# Side-chain replacements in an antibody against a RelE/ParE family toxin

The starting design is an antibody Fv whose heavy chain sits against strands and an acidic loop of the target, a type II toxin-antitoxin system RelE/ParE family toxin from Sulfurimonas. Its light chain covers the target's first strand and reaches a helix.

Target: MKIKVLFTSNAVHKLDKIADYIYEKTQSKKLTRNYLKKLREFLASTLQNFPKAGRPADEIYKNTRKLVYQSYSIIYSYDDEEDHIVYILTLYRENLP

Starting design: VH: EVQLVESGGGLVQPGGSLRLSCAASGFTLSSYNMSWVRQAPGKGLEWVATIEAPGGSTYYLDSVKGRFTISRDSSKNTLYLQMNSLRAEDTAVYYCAPIGTTKSAYWGQGTLVTVSS VL: DIQMTQSPSSLSASVGDRVTITCKASQNILNYLAWYQQKPGKAPKTLIYLADSLQTGVPSRFSGSGSGTDFTLTISSLQPEDFATYFCLQDYTPPYTFGQGTKVEIK

The predicted pose of the binder on its target:
Amino acid sequence: MKIKVLFTSNAVHKLDKIADYIYEKTQSKKLTRNYLKKLREFLASTLQNFPKAGRPADEIYKNTRKLVYQSYSIIYSYDDEEDHIVYILTLYRENLP
Amino acid sequence: EVQLVESGGGLVQPGGSLRLSCAASGFTLSSYNMSWVRQAPGKGLEWVATIEAPGGSTYYLDSVKGRFTISRDSSKNTLYLQMNSLRAEDTAVYYCAPIGTTKSAYWGQGTLVTVSS
Amino acid sequence: DIQMTQSPSSLSASVGDRVTITCKASQNILNYLAWYQQKPGKAPKTLIYLADSLQTGVPSRFSGSGSGTDFTLTISSLQPEDFATYFCLQDYTPPYTFGQGTKVEIK
């Protein structure tokens, strides 16, 4: 049974910010759209089948996990006792020391 | 056993207001994205509004934006739709459902709203 | 906005027939496609979620397939209780949109 993976309004807003960054860097609408498509496909396929693939991130919010895609961190909630649903809460660019 | 029971429908004149309720039992309503979906007589299904489980963000069909407000009360396990400035085209049966979830088999039986002079 | 187009709008079939209903999205929705059954005067019932996952309590004669833009609901052997209207829904991005419905009638 596959797990439903849903993007919150905040996550969609963060995806728009990522799109702006990639477009500013590449000046290509095609490359920007393709990157976001691959990111969304990665999240959907990974978490629909493996909702615990991210490491626990309870230090951020209770019942959340962190998954990394290239330079982006994805924070999502998963509660396997109640709803068997993944909510993508936010995405952000990893800062490296 | 999971149940959703809508109430609050009725006959109202154009420009009037109604508040619909959807009482949930057998599951925690606030753990799911919850939606109102309507169906005009003899017509198909139309999504109206959603409230997100995390953070409670809301979305609306463009034609109801500014007139309808979706909300929930977790202590009563109840979803609401406040409908203001009602129009004839809002006439429909209104259903509540956790659309977009793996447990979305649960629809209420609906409550009829009739907007007529 | 994403438009969902169902085909056919109606069909007539006999008990035991194999029935196929299609739904086409105006843009890629991955597998975020659900199928609903509605009988006259009743609330809709979920049959399929995530394009091909059977909802608990739904008979195995129902199946879903497809991804991207093209999706299919199949009833392998139509039963008397399957005469109803069927709707697809995309829940990939708001506004969530339904297909116009397919009415399955007795031949």

Numbering runs sequentially along each chain. All structures and outcomes here are computed, with no assay behind them. Each step alters the baseline, the best design so far.

1. Heavy-chain E52 touches target T8 and hydrogen-bonds to S9, while heavy-chain A53 rests on target Y87 and S57 grazes target S9. What does heavy-chain E52Y/A53G/S57T do to binding? Predicted binding becomes much weaker, with no reliable pose. Losing the glutamate's hydrogen bonds and the alanine's methyl group may both contribute.

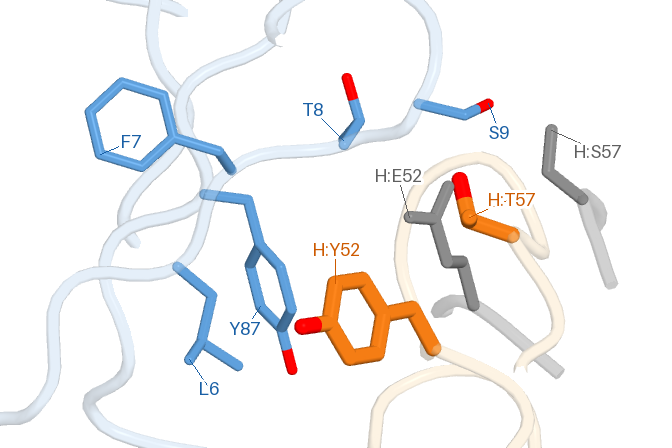
Heavy-chain E52Y/S57T near target T8, S9 and Y87, with old side chains gray, new ones orange and target residues blue. The close-ups each come from a single predicted structure, whose polar contacts are dashed; the discussion ignores those that don't recur across predictions.

2. Heavy-chain T28 hydrogen-bonds to target E82, while heavy-chain G100 and light-chain Y49 only brush the target's N-terminal stretch. Does heavy-chain T28H/G100Q with light-chain Y49V improve affinity? Yes, predicted affinity is better, and all three replacements enter the baseline. The pose shifts. Heavy-chain H28 hydrogen-bonds to target D79 and E82 and lies against E81, and the heavy-chain Q100 backbone bonds to target Y87. Light-chain V49 makes no lasting contact. Heavy-chain S31 trades its bond to target Y87 for one to D79. Histidine plausibly suits these acidic residues as a hydrogen-bond donor, though its effect is not isolated.

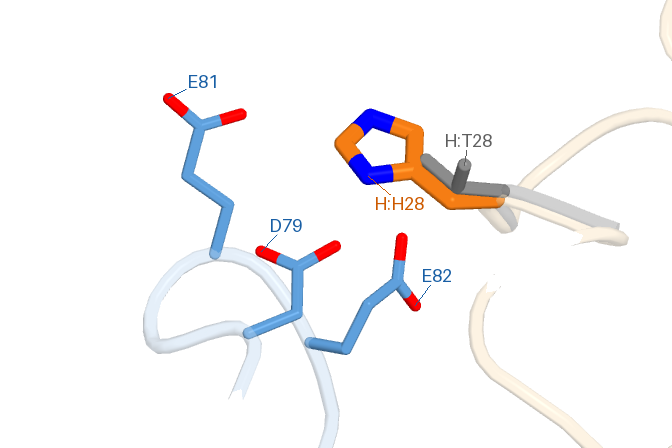
Heavy-chain T28H near target D79, E81 and E82.

3. Heavy-chain H28 holds the acidic loop, heavy-chain P54 skims target Y61, K62 and L89, and light-chain T93 skims target S9. Is there any benefit from heavy-chain H28R/P54L with light-chain T93L? None: the set is a large predicted liability, leaving placement uncertain. Arginine's charge should suit the loop, so shape or either leucine may be responsible.

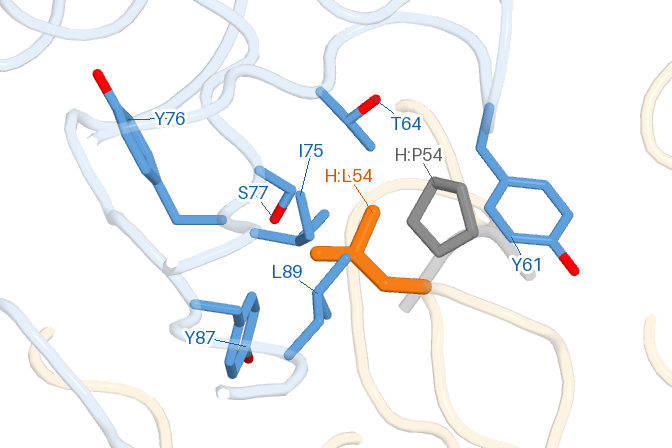
Heavy-chain P54L near target Y61, Y87 and L89.

4. Heavy-chain Y32 bonds to target E82 and the D83 backbone and leans on I85, while heavy-chain T102 touches target K4. How does heavy-chain Y32N/T102P affect binding? Modelled binding weakens sharply, and no convincing pose emerges. Asparagine probably cannot fill the ring's space, and proline may distort CDR-H3.

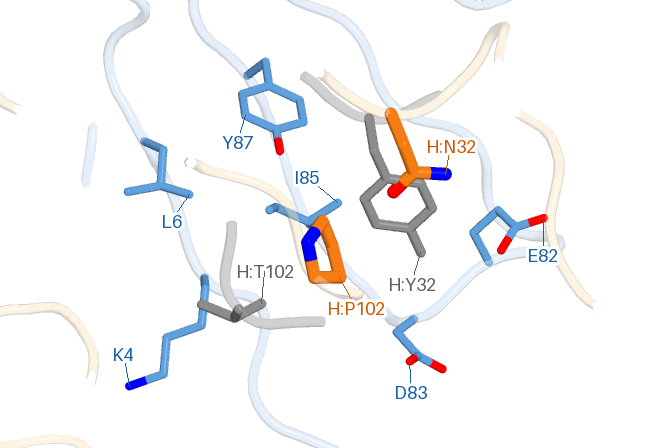
Heavy-chain Y32N/T102P near target K4, E82, D83 and I85.

5. Heavy-chain P54 makes only glancing contact, light-chain Y32 bonds to the target F7 backbone, and light-chain Y96 bonds to target S9. Does heavy-chain P54R with light-chain Y32F/Y96V raise affinity? No, predicted affinity is far poorer, without a dependable pose. Removing both tyrosine hydroxyls may cost those bonds, and arginine may be unwelcome near target K62.

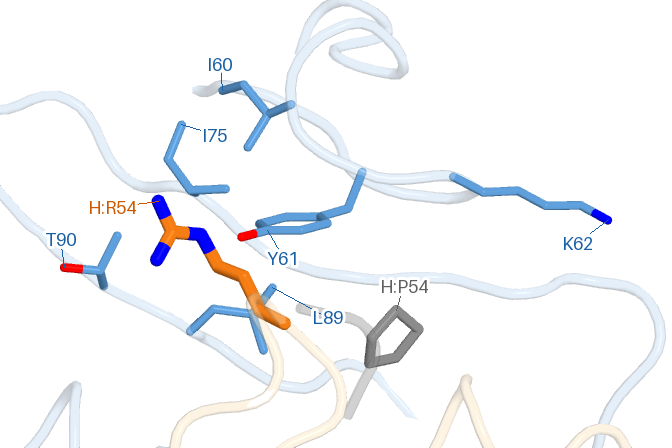
Heavy-chain P54R near target Y61, K62 and L89.

6. Light-chain Y92 rests on target V12 and bonds through its backbone to S9, which light-chain P94 also touches. Does light-chain Y92F/P94I help? No, it is predicted to do great harm, and the pose is unresolved. Phenylalanine could keep both contacts, so losing proline's constraint on CDR-L3 is one possible cause.

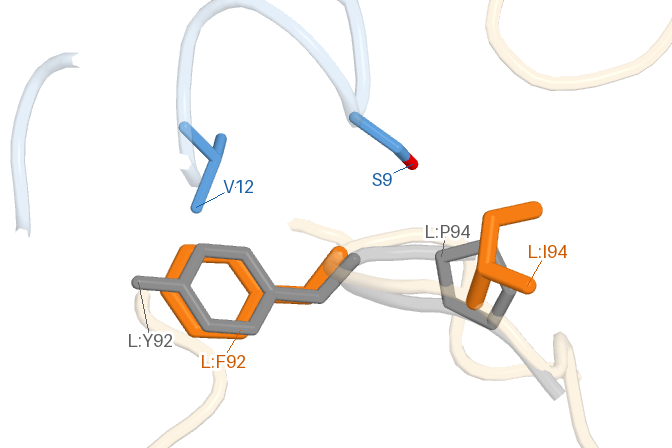
Light-chain Y92F/P94I near target S9 and V12.

7. Heavy-chain H28 bonds to target D79 and E82, and light-chain Y92 meets target S9 and V12. What follows from heavy-chain H28S with light-chain Y92F? Computed binding is much weaker, with no trustworthy pose. Serine may be too short to span both acids, but Y92F, shared with step 6, could also matter.

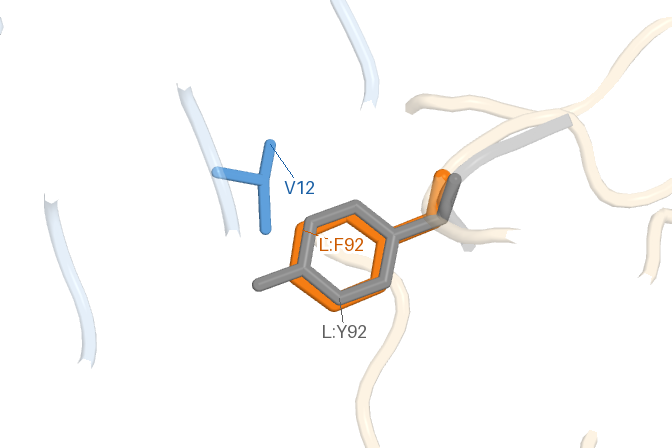
Light-chain Y92F near target V12.

8. Heavy-chain K103 forms a salt bridge with target D83, and light-chain Y92 covers target V12. Is affinity better with heavy-chain K103N and light-chain Y92T? No, it is expected to be far poorer, and the binder finds no clear position. Neutral asparagine cannot form the salt bridge, and threonine probably covers less of the valine.

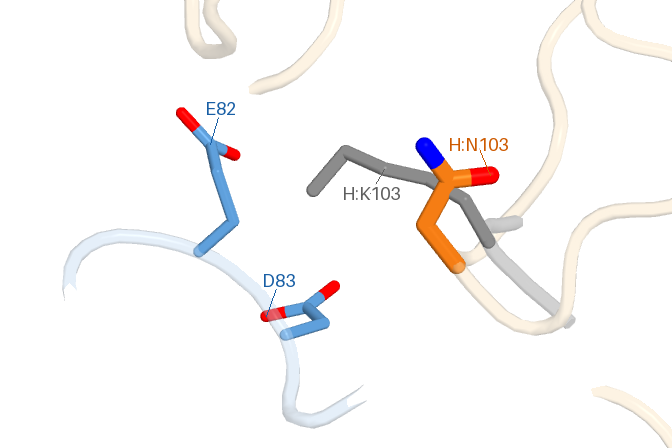
Heavy-chain K103N near target E82 and D83.

9. Heavy-chain P54 grazes the target, heavy-chain K103 pairs with target D83, and light-chain Y32 bonds to target F7. Is anything gained from heavy-chain P54L/K103Y with light-chain Y32R? No, the predicted cost is large, and no firm pose remains. Losing the lysine's charge or the light-chain tyrosine could each account for it.

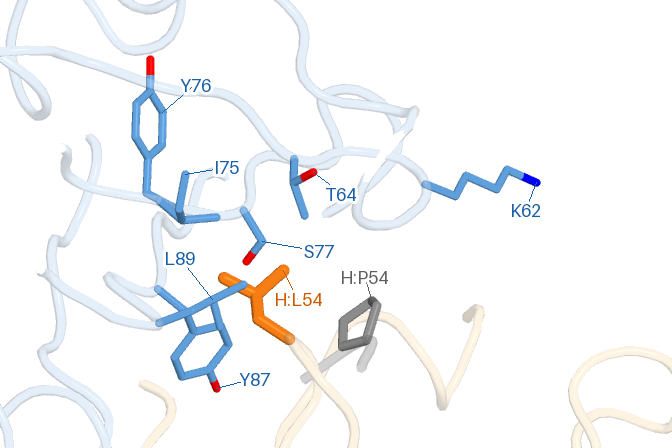
Heavy-chain P54L near target K62, Y87 and L89.

10. Light-chain Y32 and Y92 meet the target at F7, S9 and V12. What consequence does light-chain Y32K/Y92D have? Predicted binding falls steeply, with placement in doubt. Flexible lysine may hold a backbone bond poorly, and aspartate is an unlikely partner for a hydrophobic valine.

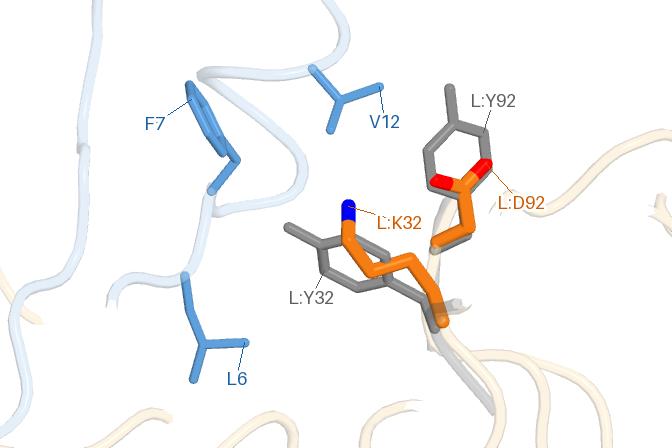
Light-chain Y32K/Y92D near target L6, F7 and V12.

11. Heavy-chain Y32 contacts target E82, D83 and I85, while light-chain Y32 bonds to target F7. Does heavy-chain Y32T with light-chain Y32P give better affinity? No, modelled affinity is much poorer, with no credible pose. Both short side chains probably fall short of the tyrosines' partners.

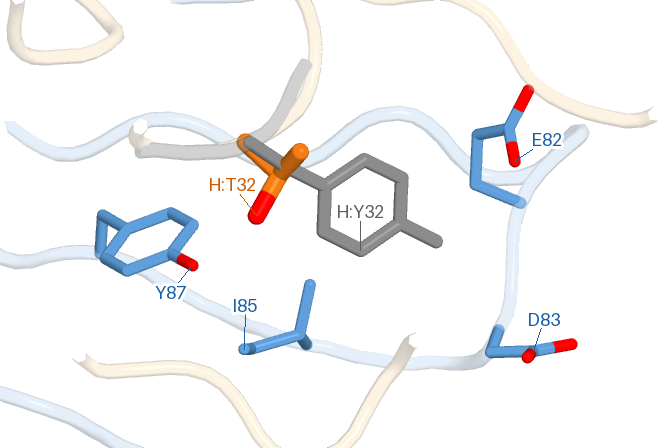
Heavy-chain Y32T near target E82, D83, I85 and Y87.

12. Heavy-chain A53 lies on target Y87, light-chain Y32 bonds to target F7, and light-chain T93 brushes target S9. Any benefit from heavy-chain A53E with light-chain Y32F/T93K? None: it is a severe predicted liability, with no settled pose. Glutamate may put charge on a nonpolar patch, and phenylalanine again removes a hydroxyl.

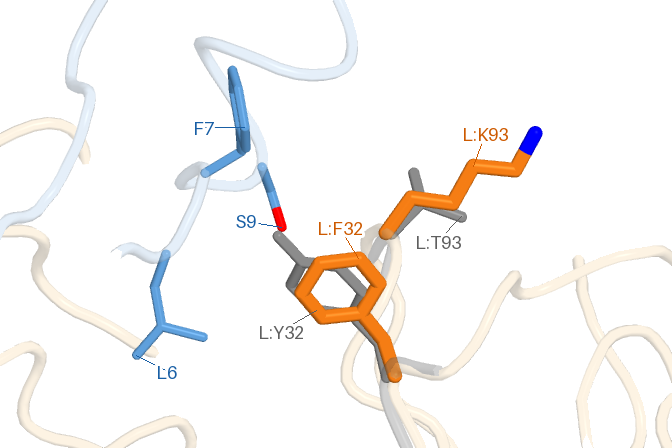
Light-chain Y32F/T93K near target L6, F7 and S9.

13. Heavy-chain A53 lies on target Y87, and light-chain framework residue V49 has no consistent partner. What does heavy-chain A53P with light-chain V49Y do to binding? Predicted binding becomes stronger, and both replacements join the baseline. Heavy-chain P53 touches target L89 as well as Y87, while the restored light-chain Y49 only grazes target K4. Heavy-chain Y32 gains packing against target D83 and Y87, and heavy-chain E52 bonds to the target N10 backbone, though heavy-chain H28 leaves target E81. Proline's compact nonpolar ring is the likelier contributor, but it is not tested alone.

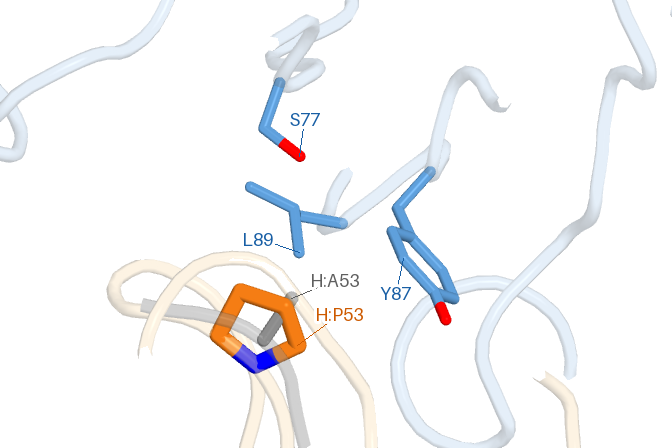
Heavy-chain A53P near target S77, Y87 and L89.

14. Heavy-chain Y32 bonds to target E82 and D83, and light-chain Y92 meets target S9 and V12. Does heavy-chain Y32F with light-chain Y92R improve affinity? No, predicted affinity is poorer. Heavy-chain F32 still packs against target E82, I85 and Y87 but loses both hydrogen bonds, and heavy-chain T102 loses its bond to target D83. Light-chain R92 keeps the old contacts and adds a salt bridge to target D16. The missing heavy-chain hydroxyl seems to outweigh that gain.

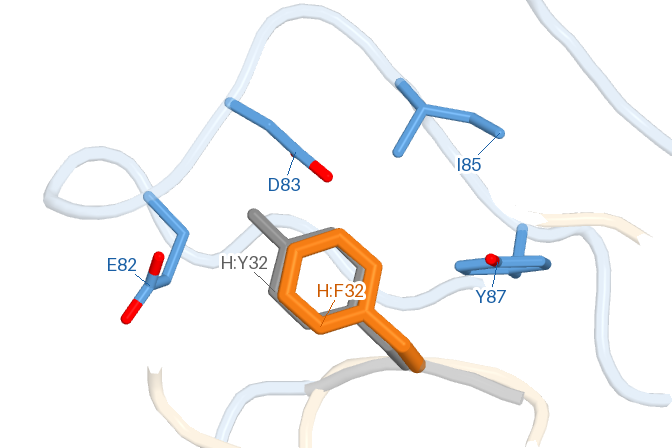
Heavy-chain Y32F near target E82, D83, I85 and Y87.

15. Heavy-chain H28 bonds to target D79 and E82, heavy-chain Q100 contacts target L6 and Y87, and heavy-chain K103 forms salt bridges with target E82 and D83. Does heavy-chain H28T/Q100G/K103P bring a benefit? No, the predicted loss is large, and no reliable pose is found. The replacements undo two from step 2 and remove a positive charge, probably loosening the hold on the acidic loop.

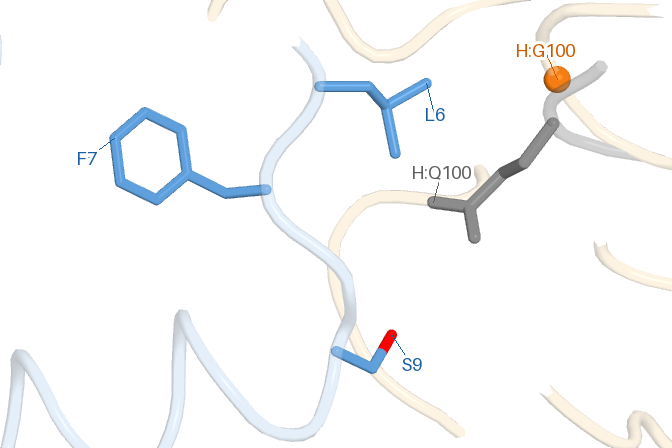
Heavy-chain Q100G near target L6, F7 and S9.

The best design comes from step 13 and differs from the start by heavy-chain T28H/A53P/G100Q. Its predicted binding is far better than the start's, with moderate confidence in the interface.

Final design: VH: EVQLVESGGGLVQPGGSLRLSCAASGFHLSSYNMSWVRQAPGKGLEWVATIEPPGGSTYYLDSVKGRFTISRDSSKNTLYLQMNSLRAEDTAVYYCAPIQTTKSAYWGQGTLVTVSS VL: DIQMTQSPSSLSASVGDRVTITCKASQNILNYLAWYQQKPGKAPKTLIYLADSLQTGVPSRFSGSGSGTDFTLTISSLQPEDFATYFCLQDYTPPYTFGQGTKVEIK

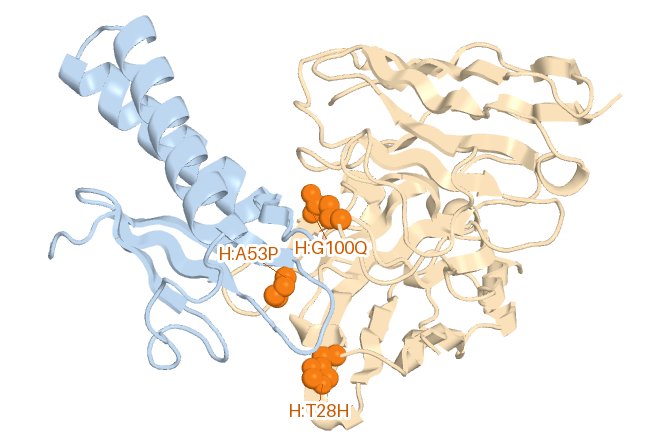
The whole final complex, with the target pale blue, the binder pale orange and side chains that differ from the start as orange spheres.

Every step combines replacements, so the preferences of single positions are inferred. At target D79, E82 and D83, the predictions favor hydrogen-bond donors and positive charge: heavy-chain H28, Y32 with its hydroxyl, and K103. Target Y87 and L89 appear to suit a compact nonpolar residue such as heavy-chain P53, with heavy-chain Q100 nearby against target L6. Along target F7 to V12, the predictions favor keeping the hydrogen bonds of heavy-chain E52 and light-chain Y32 and Y96, plus a large side chain at light-chain 92.

They argue against shrinking these tyrosines or removing their hydroxyls, neutralizing heavy-chain K103, putting glycine or glutamate at heavy-chain 53, and enlarging heavy-chain P54.